# Substitutions in a nanobody directed at a BrnT family toxin

The target was a BrnT family toxin from Rhizobium.

Target sequence: MKIGGFDWDNGNWPKCGKHGLSKSQIESIFDGDVRVLDDSSDRDEEHRYRGIGKDGDDRYTFIVFCLRRKNRLTLLRPVSARYMHAKEVRHLEQQKA

Starting nanobody, numbered sequentially along the chain: EVQLVESGGGVVQPGGSLRLSCAASGSTDNILAMAWYRQAPGKQRELVALIIGERSFSSADSVKGRFTISRVNAKDTVYLQMNSLRPEDTALYYCYMRLYRDGEQLQYWGQGTLVTVSS

A model of the two together, with the target as the first chain:
């Protein structure tokens, strides 16, 4: 990972893990290819990104994250993460064909 | 104040390639992210590619495997390499920057550079 790391505090954890992913599983998503979807939340506050990626066990996930600046480093701040439902995975894989 | 200047757009045949450039000038300390967006006539503006630090991301489906964002180290210049161009890639391409200043995140947009892919 060439970013400065991840930003975790009481504001996003354990909330980000409520759908069953651990911190390490969430972080592992960013070890692979993450495709970013446009996020319509374009306010003066934190800009959020939606992504599709896979965890360390090759399972498809949706992740929402934003960016934080600490000690001159840019950190990824996960906001929510969940595994994709079987129907969603089938739809995604049909688009690849 | 920050100014973003895009270049590299033009007319190209299907299957061709273009490389877009975006140069940032002004007070560009504390860059959080740089990106390329595009807007085709009659469509909503969409994210094409994003770079955070040295880590790049592509959009989910529309440009899969064909477009690559990159950044020159120690410079505030970002590129979009566009390969295997298709007519549906015709759009106005915008450079985007988000930076942190005085406790706030600020965003800047370029004027856009036109890419036309025609047979």
């Amino acid at each position: 990972m060439k970013i400065g790391g991840f930003d975790w505090d009481n504001g996003n954890w354990p909330k980000c893990g409520k759908h069953g992913l651990s911190k390490s599983q969430i972080e592992s998503i960013f070890d692979g290819d993450v495709r970013v979807l446009d996020d319509s939340s374009d306010r003066d506050e934190e800009h959020r990104y939606r992504g599709i990626g896979k965890d360390g066990d090759d399972r498809y996930t949706f992740i929402v994250f934003c960016l934080r600046r600490k000690n001159r480093l840019t950190l990824l701040r996960p906001v929510s993460a969940r595994y994709m439902h079987a129907k969603e995975v089938r739809h995604l894989e049909q688009q690849k064909a | 104040e920050v100014q973003l200047v895009e270049s590299g757009g033009g007319v190209v045949q299907p299957g061709g390639s273009l490389r877009l450039s975006c140069a940032a000038s002004g007070s560009t300390d504390n860059i959080l992210a740089m990106a390329w967006y595009r807007q085709a006539p009659g469509k909503q503006r969409e994210l094409v590619a994003l770079i955070i630090g040295e880590r790049s991301f592509s959009s989910a489906d529309s440009v899969k495997g064909r477009f690559t964002i990159s950044r020159v180290n120690a410079k505030d210049t970002v590129y979009l390499q566009m390969n295997s161009l298709r007519p549906e890639d015709t759009a106005l391409y915008y450079c985007y920057m988000r930076l942190y200043r005085d406790g706030e995140q600020l965003q800047y947009w370029g004027q856009g550079t036109l890419v036309t892919v025609s047979s």

All structures, and all verdicts on whether a substitution helped, harmed or preserved binding, were computed rather than measured.

## CDR2 and the surface around target Ile3

The binder substitution Arg55Gly, in CDR2, reduced predicted binding. Arg55 had rested against target Ile3 and hydrogen-bonded to the backbone of target Phe30 and Gly32. Glycine has no side chain to do either job, which probably explained the loss, although the variant could not be placed reliably on the target. The starting design remained the incumbent.

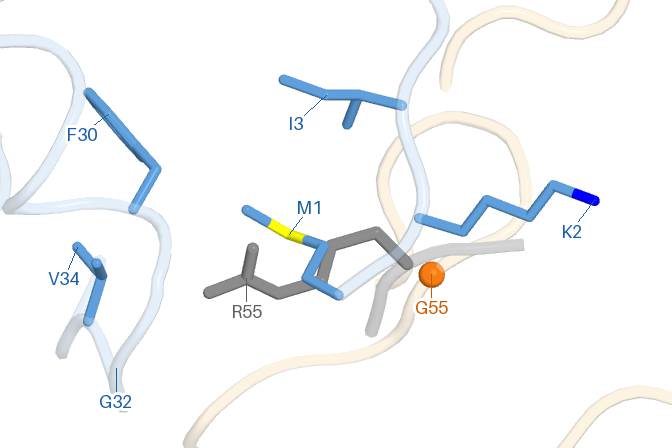
Arg55Gly near target Ile3, Phe30 and Gly32, with the old side chain in gray, the new residue in orange and the target's residues in blue. Each close-up shows one of several predicted models, with close polar atoms joined by dashes; the text counts only contacts that most of the models share.

Pairing Ile52Met in CDR2 with Tyr100Phe in CDR3 greatly reduced predicted binding. In the incumbent, Ile52 lay against the hydrophobic target residues Ile3 and Leu67, and Tyr100 against target Arg69. One substitution exchanged a branched side chain for a flexible one, and the other removed a hydroxyl. No dependable pose emerged, and the loss could not be assigned to either.

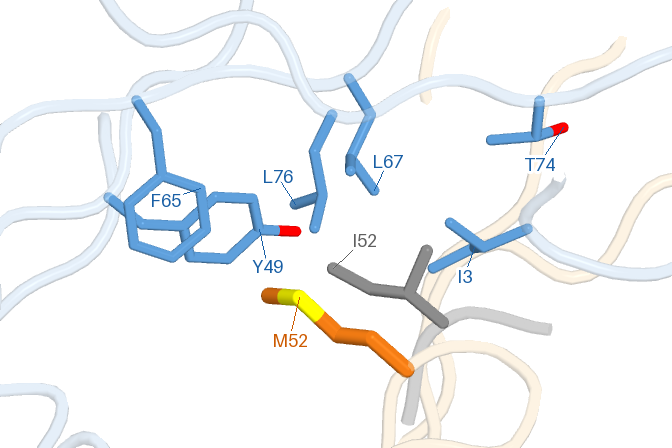
Ile52Met among target Ile3, Phe65, Leu67 and Leu76.

With Ile52Lys alone, predicted binding was also sharply reduced, and the binder's placement was again uncertain. Burying a charged amine beside target Ile3 and Leu67 would strip it of water without supplying a counter-charge, a likely reason for the result.

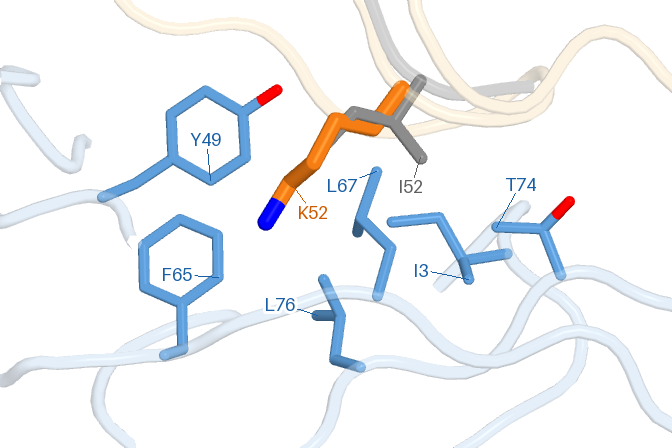
Ile52Lys, with the variant laid onto the earlier design's pose, near target Ile3, Phe65 and Leu67.

## The loops facing target Arg69

Asn30Asp, in CDR1, left predicted binding essentially unchanged. Asn30 had touched and hydrogen-bonded to target Arg69. Aspartate stayed against that residue and formed salt bridges with both Arg69 and Arg72 of the target, while binder Leu32 gained contact with target Thr74. The cost of desolvating the charges may have offset their attraction. The substitution was not kept.

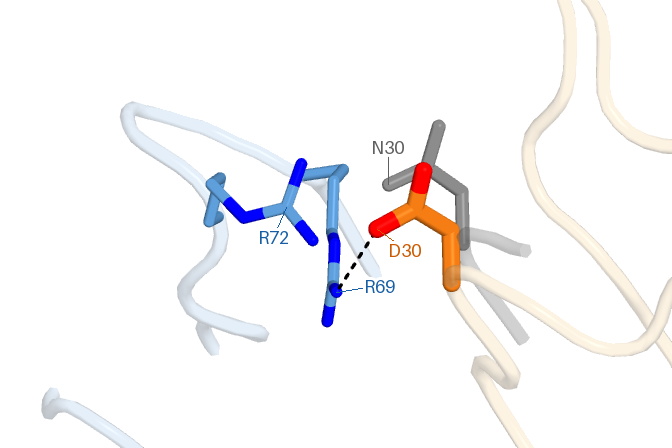
Asn30Asp beside target Arg69 and Arg72.

A variant carrying Glu54Asp in CDR2 and Tyr100Arg in CDR3 was predicted to bind about as well as the incumbent, which stayed in place. Either acid at position 54 only grazed the target's N-terminus. Arg100 lay against target Arg69 as tyrosine had, with no evident net penalty for the like charges.

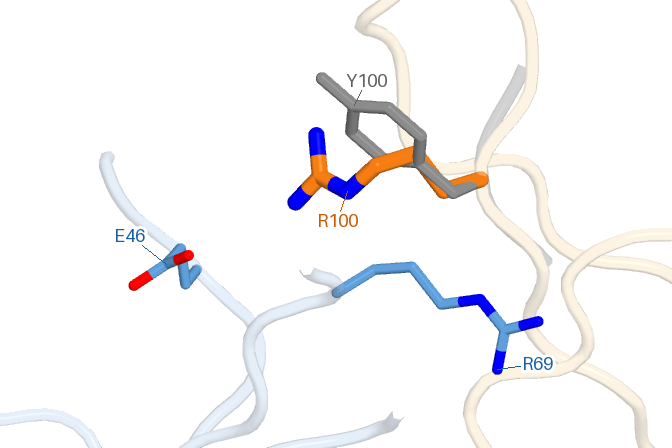
Tyr100Arg with target Glu46 and Arg69.

Together, Asn30Asp and the CDR2 substitutions Glu54Leu and Ser59Pro made no appreciable difference to predicted binding and were set aside. This time Asp30 only brushed target Arg69, and positions 54 and 59 remained marginal. Binder Ile52 and Phe57 gained contact with target Phe65, and binder Arg55 with target Phe30. However, binder Ser58 and Ala60 lost their backbone hydrogen bonds to target Val36, and Ala60 left target Leu37. The gains and losses may have cancelled.

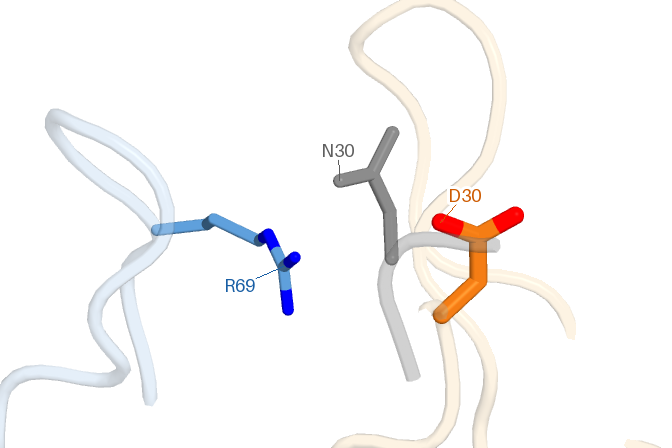
Asn30Asp with target Arg69.

Tyr100Asp and Gln107Glu, both in CDR3, improved predicted binding, and this variant became the incumbent. Asp100 kept the contact with target Arg69, though without a salt bridge. Gln107 had skimmed target Asp42, whereas Glu107 had no consistent partner. Elsewhere, binder Leu32 reached target Leu67, and framework Tyr37 met and hydrogen-bonded to target Asp38. An acid plausibly suited the neighborhood of Arg69, but neither substitution was tested alone.

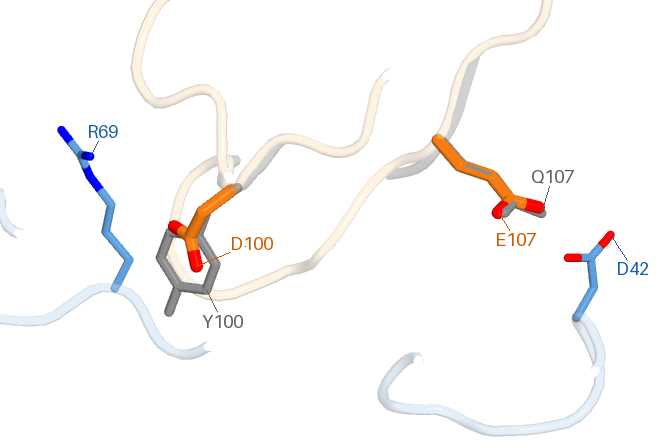
Tyr100Asp and Gln107Glu with target Arg69 and Asp42.

## CDR2 and its neighbors, from target Phe30 to Thr74

Predicted binding was reduced by Arg55Ile. Isoleucine preserved the contact with target Ile3 but could not donate hydrogen bonds to the backbone of target Phe30 and Gly32. In the binder's framework, Tyr37 shifted from target Asp38 to Asp39 and Leu47 lost target Leu37, while binder Phe57 gained target Phe65. Taken with the glycine variant, this suggested that nonpolar contact could not replace arginine's polar tip.

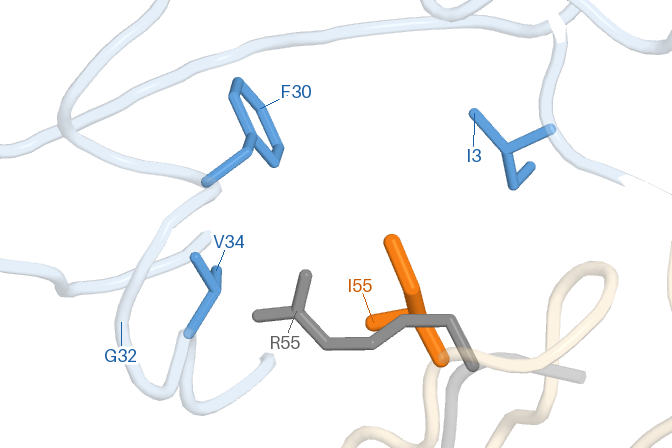
Arg55Ile near target Ile3, Phe30, Gly32 and Val34.

Combining Asn30Gly and Ala33Ser in CDR1 with Gly53Glu in CDR2 improved predicted binding, and all three were carried forward. Gly53 had scarcely reached the target. Glu53 settled against target Ile3 and Thr74, formed a salt bridge with Arg69, and hydrogen-bonded to the backbone and side chain of Thr74. Gly30 gave up the hydrogen bond to target Arg69, and position 33 remained peripheral. The backbones of binder Ile31 and Leu32 also gained hydrogen bonds to target Thr74. The glutamate's contacts were conspicuous, but an adjustment of CDR1 could equally have contributed.

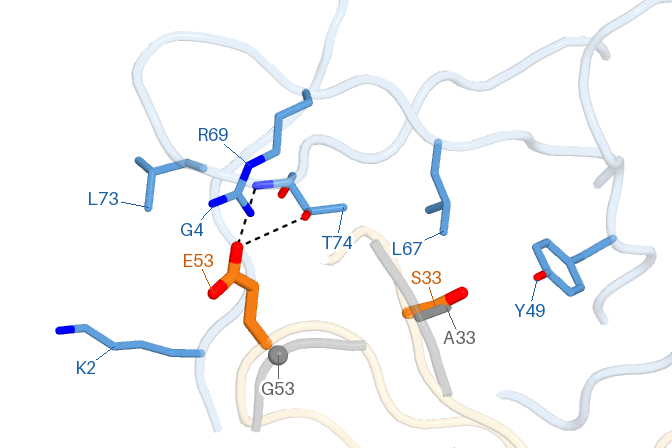
Gly53Glu and Ala33Ser with target Tyr49, Leu67, Arg69 and Thr74.

When Gly30Ile, Glu53Met and Arg98Lys were made together, one in each CDR, predicted binding was greatly reduced. Methionine could not reproduce the polar bonds of Glu53 to target Arg69 and Thr74. Isoleucine added bulk where glycine had hardly touched Arg69, and lysine removed the guanidinium group from a residue lying against target His47. Without a trustworthy model of the complex, these possible causes could not be separated.

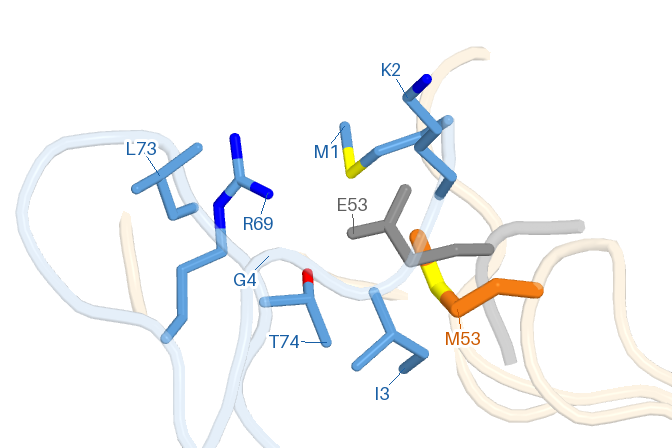
Glu53Met near target Ile3, Arg69 and Thr74.

Glu53Gly with Arg98Leu left predicted binding about level, so the incumbent was retained. Glycine lost all the glutamate's interactions, and CDR1 lost backbone hydrogen bonds to target Arg69 and Thr74 and a contact with Arg68. Leu98 still lay against target His47. Meanwhile, binder Ser33 hydrogen-bonded to target Tyr49, and binder Gln105 engaged target Glu46 and the backbone of His47. These gains may have compensated; in this combination, at least, Glu53 was dispensable.

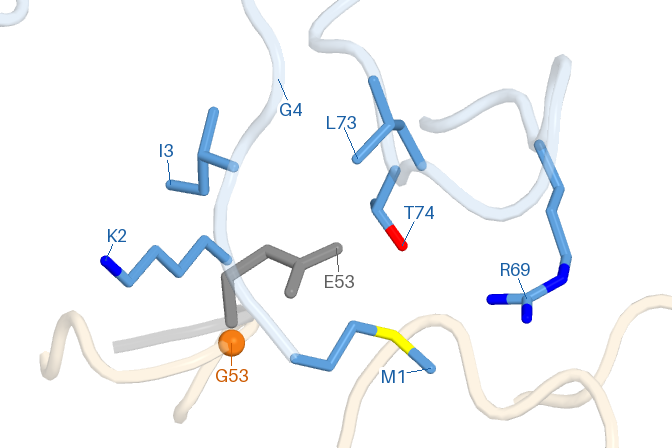
Glu53Gly with target Met1, Ile3, Arg69 and Thr74.

## The strands bearing target Tyr49 and Leu67

Ser33Thr in CDR1 and Leu50Val in CDR2 jointly reduced predicted binding. Threonine, like serine, made only glancing contact with target Tyr49 and Leu67. Leu50 had leaned on target Tyr49, whereas the shorter valine met Val36. Binder Leu32 came to rest on target Thr74 but lost its backbone hydrogen bond there, along with its contacts to Leu67 and Arg68. Either of the new β-branched side chains might have disturbed the local fit.

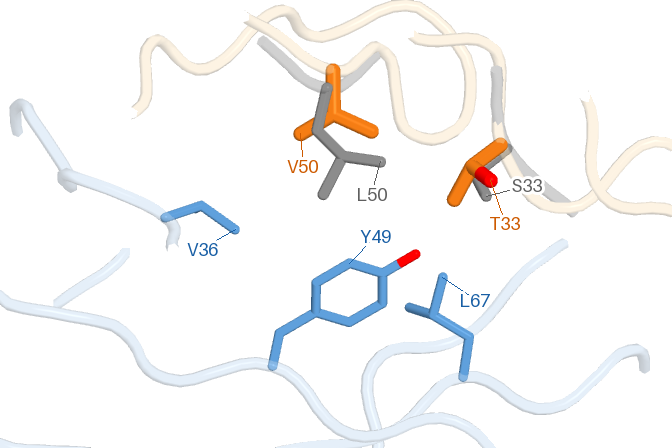
Leu50Val and Ser33Thr with target Val36, Tyr49 and Leu67.

Predicted binding held steady with Leu32Thr in CDR1 and Ile52Phe in CDR2, and neither was adopted. Phenylalanine kept the incumbent's contacts with target Leu67 and Thr74 and added Ile3 and Leu76. The smaller Thr32 retained target Leu67 and the backbone hydrogen bond to Thr74, but no longer reached Arg68 or Arg69. Among other shifts, binder Ile31 and Gln105 lost hydrogen bonds, while binder Tyr37 bonded to target His47. The hydrophobic patch apparently had room for a ring, at least alongside a smaller residue 32.

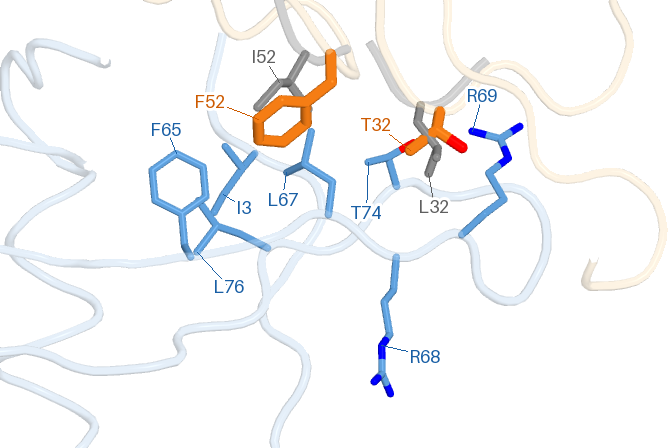
Ile52Phe and Leu32Thr among target Ile3, Leu67, Arg69, Thr74 and Leu76.

## The flanks of the interface

Leu106Val, in CDR3, had no clear effect on predicted binding and was not retained. Neither side chain made lasting contact with the target, which fitted the neutral result, although the neighboring binder Gln105 gained contact with target Glu46.

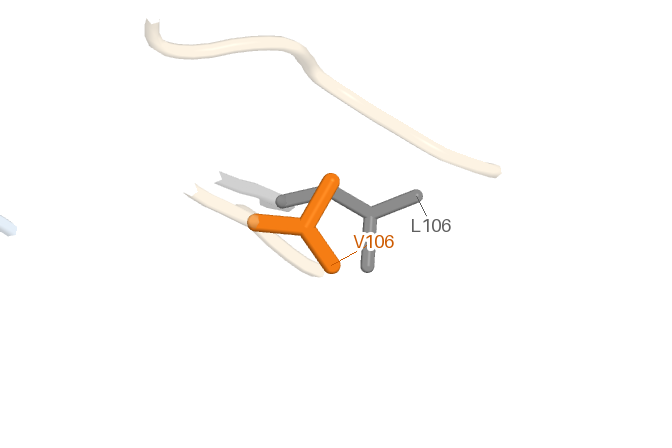
Leu106Val, with no target residue close enough to be drawn.

Ile31Tyr in CDR1 with Arg55Phe in CDR2 strongly reduced predicted binding. Residue 31 kept its backbone hydrogen bonds to target Arg69 and Thr74. Phe55 lay against target Ile3 and Phe30 but lost Met1 and the hydrogen bonds to the backbone of Phe30 and Gly32. This agreed with the earlier replacements of Arg55, though the tyrosine may have added to the damage.

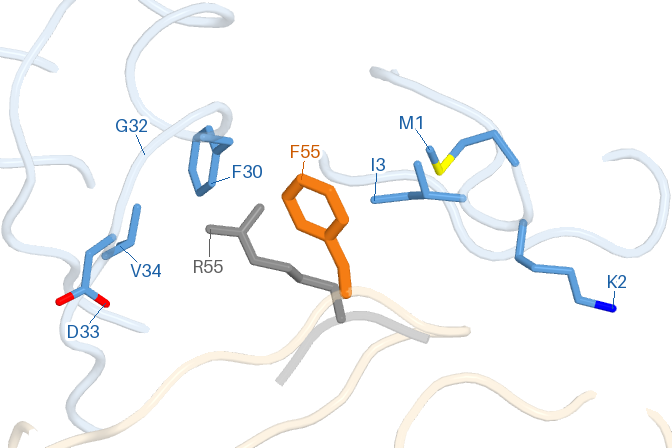
Arg55Phe near target Met1, Ile3, Phe30 and Gly32.

The single CDR2 substitution Ser58Leu improved predicted binding and gave a new incumbent. Leucine made the same backbone-to-backbone hydrogen bond with target Val36 as serine had, and framework Leu47 lost a contact with target Tyr49. The contacts did not explain the gain. Leucine may have favored the extended backbone shape needed for this pairing.

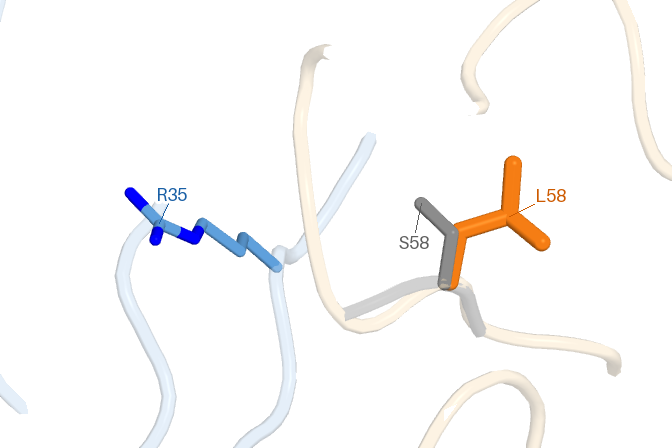
Ser58Leu beside target Arg35.

Made on its own in this incumbent, Arg98Leu greatly reduced predicted binding. Arg98 had lain against target His47 and hydrogen-bonded to it. The variant adopted a different pose, with Leu98 against target Lys87 and Glu88. Arginine may therefore have helped to orient CDR3. Yet leucine had been tolerated alongside Gly53 and Ser58, so its effect appeared to depend on the surrounding sequence.

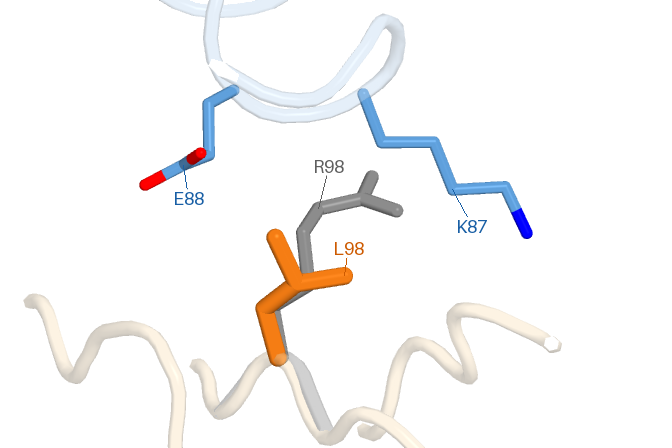
Arg98Leu, with the old binder laid onto the new pose, near target Lys87 and Glu88.

## The interface as a whole

The best design carried Asn30Gly, Ala33Ser, Gly53Glu, Ser58Leu, Tyr100Asp and Gln107Glu. Its predicted binding was greatly improved over the start, and its interface was modelled with confidence.

Final sequence: EVQLVESGGGVVQPGGSLRLSCAASGSTDGILSMAWYRQAPGKQRELVALIIEERSFLSADSVKGRFTISRVNAKDTVYLQMNSLRPEDTALYYCYMRLDRDGEQLEYWGQGTLVTVSS

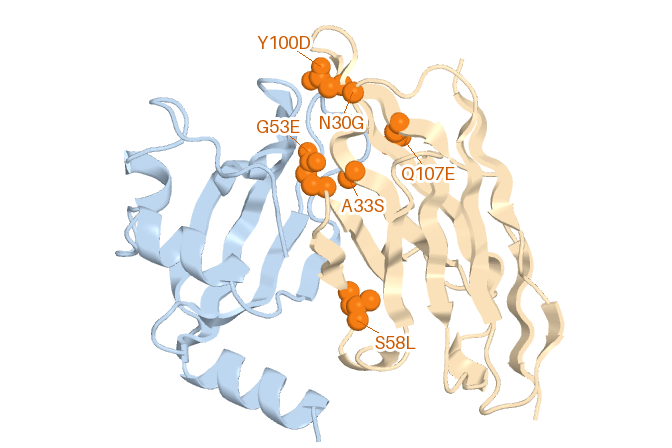
The whole final complex, with the target in pale blue, the binder in pale orange and the side chains that differ from the start as orange spheres.

The predictions favored a binder whose CDR2 combined hydrophobic contact with hydrogen bonds to the target's backbone. Arginine was preferred at binder position 55, where it reached the backbone of target Phe30 and Gly32. Binder Leu50, Ile52 and Phe57 covered target Tyr49, Leu67 and Val36, respectively, and leucine outperformed serine at position 58. Acids at binder positions 53 and 100, facing target Arg69, belonged to favorable combinations, as did Gly30, Ser33 and Glu107, though none was shown to help alone. The CDR1 backbone bonded to target Arg69 and Thr74, framework Tyr37 to target Asp38, and binder Arg98, the safest choice at its position, to target His47.

The predictions argued against lysine at binder position 52 and against glycine or a nonpolar side chain at 55. They also disfavored Met52 paired with Phe100, and Val50 paired with Thr33. Extra salt bridges or broader contact did not by themselves ensure better predicted binding.